The surface that this minibinder covered on its target, a bacterial winged helix-turn-helix domain-containing protein, ran along a helix and onto neighboring strands and a loop. It mixed charged and polar side chains with patches of hydrocarbon, and the 88-residue binder met it with its first and fourth helices.

The target sequence: MTDTIGQSAGKIWQFLNDNGATSVSKISTETGLNKNDVQRALGWLAREDKISIELKNGRTESISLIE

The starting binder: SFKQKKYITTLYVVMVEYIDEIDNAVKKGDKDKVVEKLNQVADKLGEKLGFDGDAVKKLKDTAKKVAGKENIEIFDAFFDIVFDEASS

The two are predicted to dock like this:
């Protein structure tokens, strides 16, 4: 049984709440979510206006919660 | 830059609507379905961000090139094009 997109989004939200701005790669390793699930969940959170995406040198540098 | 953040955030949002179908097609090796869904992503991005036909064509041409790759590689290819459009 796999996590729903909502469950994955909740895990990432909680992780960012506890740890602050974090790279996509570190979110994946620390939450245990695979890259596809992280991508889906970030899209979900972005659609809900829950996260800000920070860019550096043409890449996503980190994800943070919108206050 | 605000435009770059807006464009890349939009890519994340649009991709969530198609990622399940794309992932399923990638796992099956169904390149035609992958291209079909990526063309729909390209069209939606053009609609939401006001891309001209050249930018949408570039995304669709890229879709054909990356249809046999893993999801993250596909996303990275679209990321680069969308970022470049935001930088012009």
């Amino acid at each position: 049984m796999t996590d729903t997109i909502g469950q994955s989004a909740g895990k990432i939200w909680q992780f960012l709440n506890d740890n602050g701005a974090t790279s996509v790669s570190k979110i994946s390793t620390e939450t245990g979510l695979n890259k596809n699930d992280v991508q889906r969940a970030l899209g979900w959170l972005a659609r809900e206006d829950k996260i800000s995406i920070e860019l550096k040198n043409g890449r996503t540098e980190s994800i943070s919660l919108i206050e | 830059s605000f435009k770059q953040k807006k464009y890349i955030t939009t890519l994340y949002v649009v991709m969530v609507e198609y990622i399940d179908e794309i992932d399923n097609a990638v796992k099956k090796g169904d390149k035609d379905k992958v291209v079909e869904k990526l063309n729909q992503v390209a069209d939606k991005l053009g609609e939401k961000l006001g891309f001209d036909g050249d930018a949408v064509k570039k995304l669709k041409d890229t879709a054909k090139k990356v249809a046999g790759k893993e999801n993250i590689e596909i996303f990275d290819a679209f990321f680069d094009i969308v970022f470049d459009e935001a930088s012009s």

Each round made one swap in the baseline, the best design up to that point. All the structures and changes in binding came from computation, not from experiment.

The first round, p.Asn71Thr in helix 4, ranked lower than the start. The binder's asparagine had rested against target Asn36, which threonine hardly reached. Binder Ile19 and Asp20 picked up some packing elsewhere, but that apparently did not make up for the shorter, branched side chain.

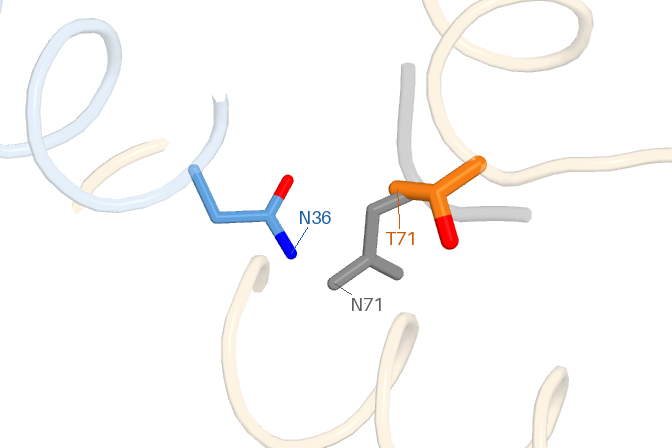
The p.Asn71Thr swap, with the old side chain in gray, the new one in orange and target Asn36 in blue. Dashes in these pictures mark polar contacts in a single prediction; some don't hold up in repeat predictions, and the text doesn't count them.

In helix 1, p.Ile8Phe was predicted to destabilize the complex severely. Isoleucine had lain against Leu55 on a target strand, a natural pairing of aliphatic groups. The variant could not be placed reliably on the target, so a poor fit for the larger, rigid ring was only a plausible explanation.

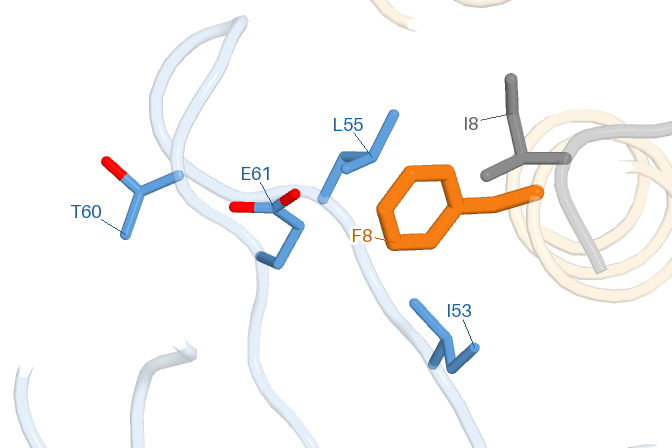
The p.Ile8Phe swap near target Ile53, Leu55, Thr60 and Glu61.

With p.Asn71Asp, the ranking stayed about level, and the baseline kept its asparagine. Aspartate formed a hydrogen bond to target Asn36 in place of the earlier packing. Its close resemblance to asparagine in shape may have let it stay engaged where threonine had not.

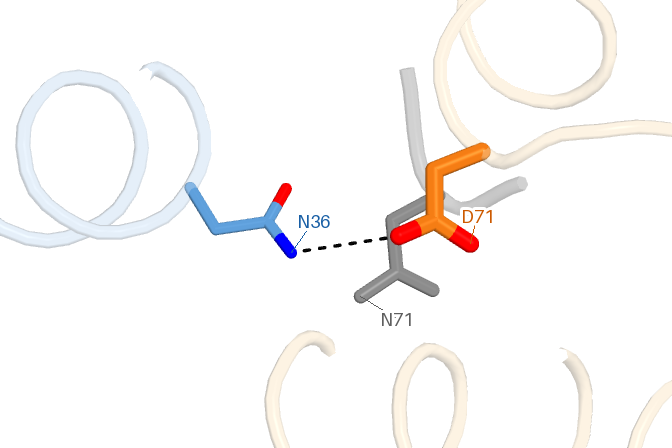
The p.Asn71Asp swap beside target Asn36.

Round four, p.Ile8Asp, ranked far lower. No trustworthy binding arrangement emerged, but a charged carboxylate would be a poor partner for target Leu55. Together with the phenylalanine result, this suggested that both the shape and the oily character of binder Ile8 mattered.

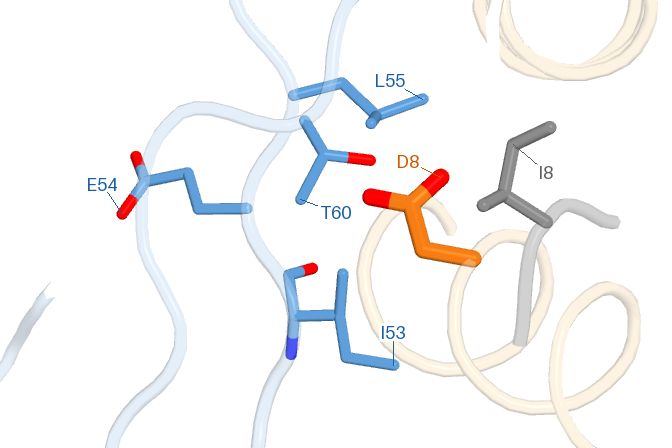
The p.Ile8Asp swap with target Ile53, Glu54, Leu55 and Thr60.

Lengthening an acid in helix 1 through p.Asp23Glu made little difference to the ranking. Aspartate had only grazed target Asn36, whereas glutamate leaned against it and formed a hydrogen bond. Such bonds compete with water, which may explain why this one earned nothing. The swap was not kept.

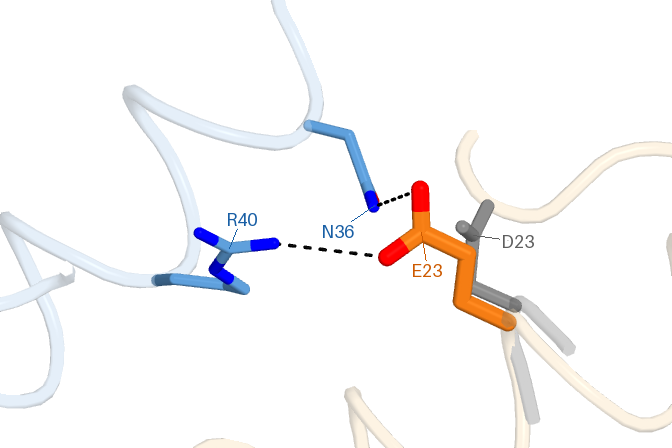
The p.Asp23Glu swap near target Asn36 and Arg40.

Also in helix 1, p.Thr9Leu was predicted to be roughly neutral and was set aside. Threonine had sat just within reach of target Ala46 and Ile53, and leucine made firmer contact with the latter. Binder Lys5 and Ile8 also gained contact with target Ile53, but binder Tyr12 lost it, so the packing seemed to have been reshuffled more than improved.

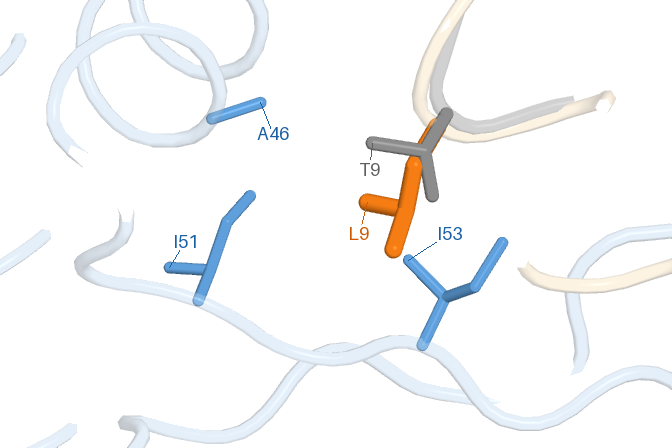
The p.Thr9Leu swap with target Ala46, Ile51 and Ile53.

Round seven, p.Ile19Trp in helix 1, was predicted to stabilize the complex greatly and became the baseline. Isoleucine had touched only target Arg40. Tryptophan spread across Asn36, Gln39 and Arg40 on the target helix and hydrogen bonded to Asn36, while binder Ile72 gained contact with target Gln39. The broad indole ring probably suited this patch because it could lie against amide groups and the hydrocarbon stem of arginine at once.

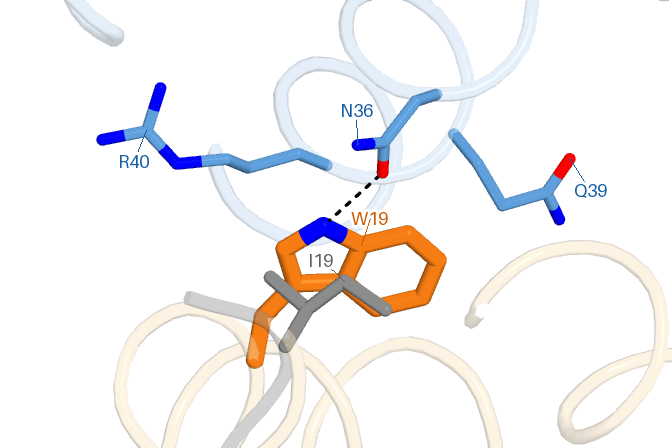
The p.Ile19Trp swap beside target Asn36, Gln39 and Arg40.

Against that new baseline, p.Lys5Tyr ranked far lower. Near the start of helix 1, the binder's lysine had made a salt bridge with target Glu54 and a hydrogen bond to target Ser52. Tyrosine settled against Ser52 and Ile53 on the same target strand but supplied neither polar link. Losing the charge pair was a likely cause.

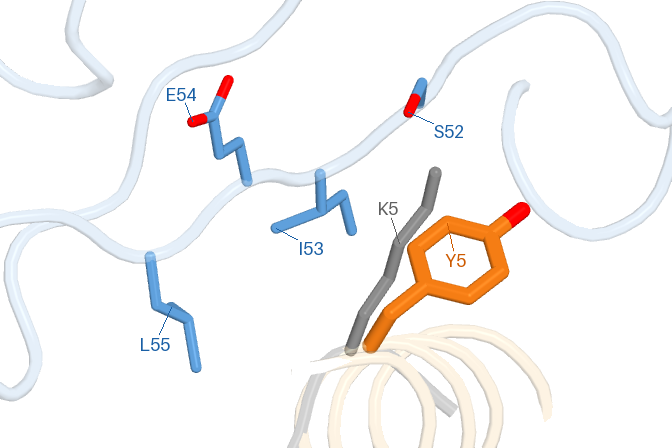
The p.Lys5Tyr swap with target Ser52, Ile53, Glu54 and Leu55.

Next came p.Trp19Arg, which was predicted to destabilize the complex strongly. The variant's position on the target was too uncertain to yield contacts. The swap removed the ring that had spanned target Asn36, Gln39 and Arg40, and it may also have brought a positive charge uncomfortably close to that arginine.

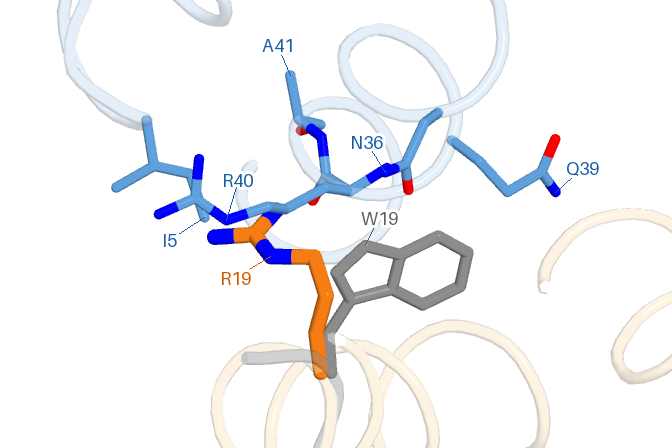
The p.Trp19Arg variant laid onto the earlier design's pose, with target Ile5, Asn36, Gln39, Arg40 and Ala41.

In helix 4, p.Phe83Leu ranked about even with the baseline, which stayed unchanged. Phenylalanine had contacted target Leu55 and Gly58, while leucine met Arg59 in the target loop. Binder Trp19 also lost its hydrogen bond to target Asn36 at no evident cost, a hint that the ring's value lay mostly in packing.

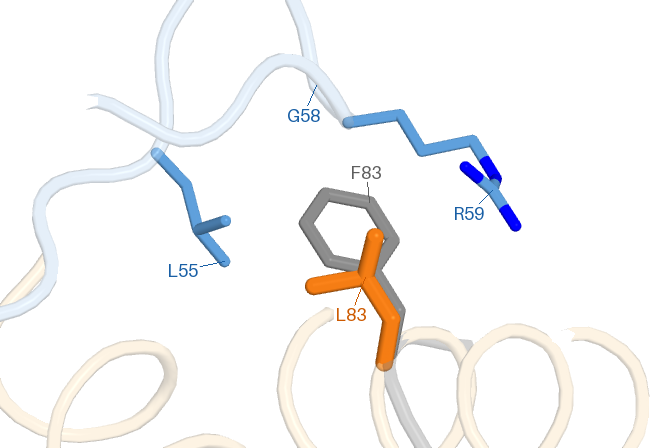
The p.Phe83Leu swap near target Leu55, Gly58 and Arg59.

Round eleven made p.Val16Leu in helix 1, and the design ranked far lower. Valine had nestled over target Gly43, between Arg40 and Arg47, where glycine's lack of a side chain left room. Leucine kept target Arg40 and Gly43, lost Arg47 and reached target Ile5 and Trp44. Binder Tyr12 lost touch with target Gly43 as well, suggesting that a close fit between the helices had been disturbed.

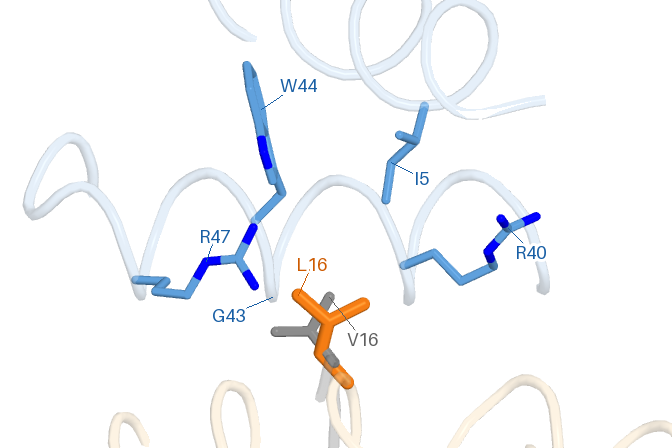
The p.Val16Leu swap among target Ile5, Arg40, Gly43, Trp44 and Arg47.

Removing a charge from helix 4 with p.Asp80Gln left predicted stability essentially unchanged. Aspartate had formed a salt bridge with target Arg59, and glutamine found no lasting partner. That bridge to the loop therefore looked dispensable, although the baseline retained it.

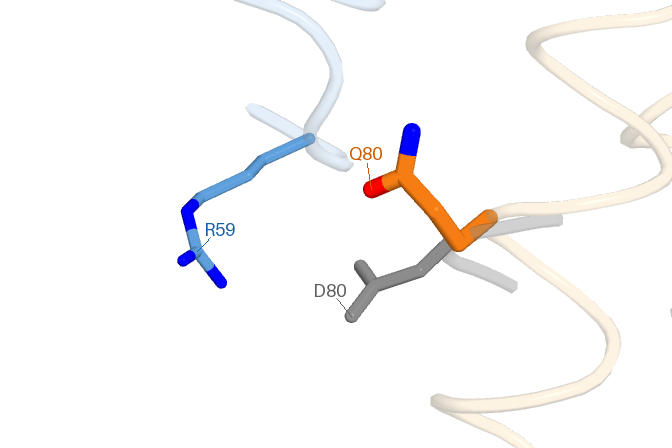
The p.Asp80Gln swap beside target Arg59.

The p.Val16Trp swap ranked lower than the baseline. Tryptophan kept all of valine's partners and added target Ile5 and Trp44, but binder Tyr12 again parted from target Gly43, and binder Asp80 lost its salt bridge. Crowding may have been responsible, though the contacts did not explain why tryptophan cost less than the smaller leucine.

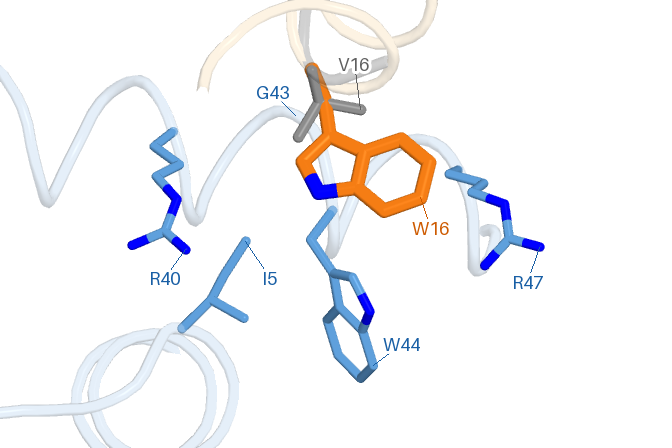
The p.Val16Trp swap among target Ile5, Arg40, Gly43, Trp44 and Arg47.

Round fourteen, p.Ile72Ser in helix 4, ranked higher and was carried forward. Isoleucine had pressed against target Lys35, Asn36 and Gln39. Serine kept the contact with Lys35 and made a hydrogen bond involving backbone to Asn36. Nearby, binder Asp76 gained a salt bridge with target Lys35 and a hydrogen bond to target Gln39, so the smaller side chain may have let these polar groups meet. Binder Gln4 also reached target Leu55, while binder Trp19 gave up its hydrogen bond.

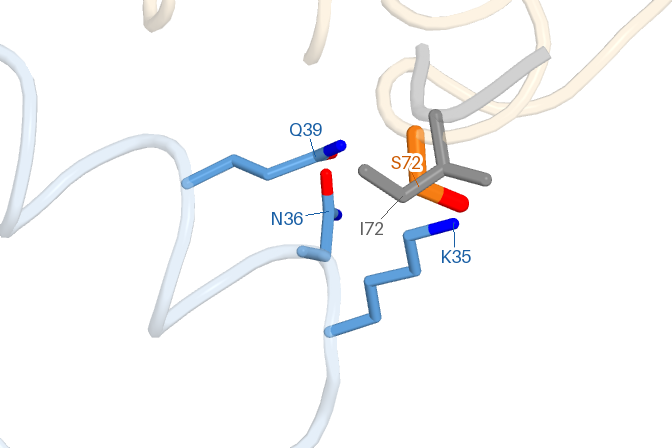
The p.Ile72Ser swap with target Lys35, Asn36 and Gln39.

On this baseline, p.Trp19Leu was predicted to destabilize the complex sharply. Leucine still met target Gln39 and Arg40 but fell short of Asn36. Along helix 1, binder Gln4, Lys5 and Tyr12 each lost an interaction, and gains by binder Asp23 and Phe79 did not compensate. Since the tryptophan's hydrogen bond was already gone, the result again pointed to the breadth of its ring.

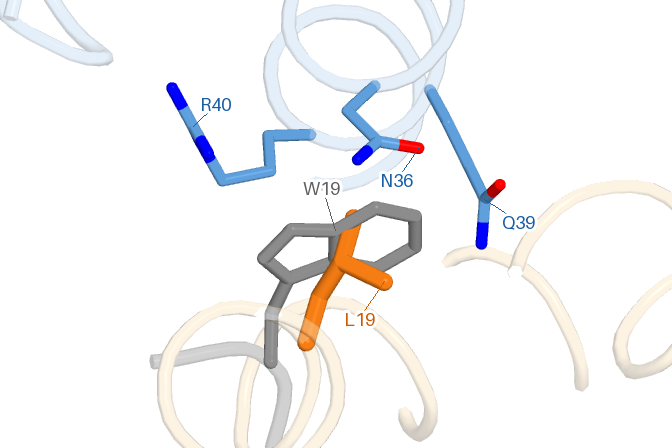
The p.Trp19Leu swap beside target Asn36, Gln39 and Arg40.

With p.Val16Ser, the design ranked far lower. Serine touched only target Gly43, giving up valine's contacts with target Arg40 and Arg47. Binder Tyr12 also lost contact with target Gln39 and moved its hydrogen bond from target Glu61 to Thr60. Serine was probably too small and polar to fill the space between the arginine stems.

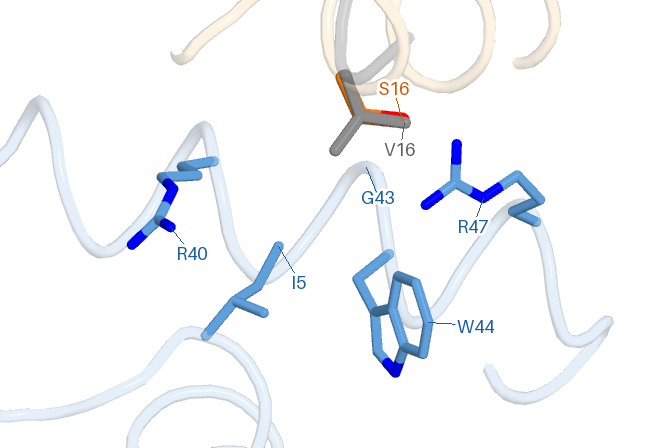
The p.Val16Ser swap among target Ile5, Arg40, Gly43, Trp44 and Arg47.

The best design of the series carried p.Ile19Trp and p.Ile72Ser. It ranked far higher than the start, and its interface was predicted with confidence.

Its sequence: SFKQKKYITTLYVVMVEYWDEIDNAVKKGDKDKVVEKLNQVADKLGEKLGFDGDAVKKLKDTAKKVAGKENSEIFDAFFDIVFDEASS

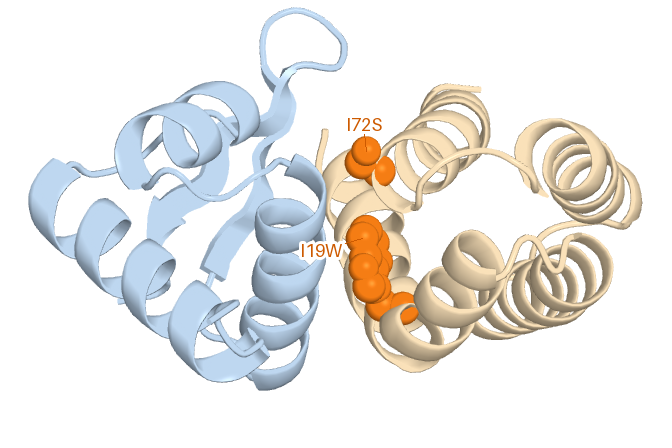
The whole final complex, with the target in pale blue, the binder in pale orange and the side chains from p.Ile19Trp and p.Ile72Ser as orange spheres.

For this target, the predictions favored an interface carried by the binder's first helix. They called for a broad aromatic ring at position 19 across target Asn36, Gln39 and Arg40, and a compact valine at 16 over target Gly43. Toward the strands, they preferred isoleucine at 8 against target Leu55 and a positive lysine at 5 beside target Glu54. Binder Tyr12 linked the two regions, though it was never swapped.

On helix 4, the predictions favored a small polar residue at 72, with binder Asp76 free to reach target Lys35, and asparagine or aspartate over threonine at 71. Binder positions 9, 23, 80 and 83 each tolerated the one alternative tried. The changes to avoid were a larger or more polar residue at 16, a ring or an acid at 8, tyrosine in place of the charge at 5, and an aliphatic or positive side chain at 19. Added contacts alone did not reliably improve predicted binding.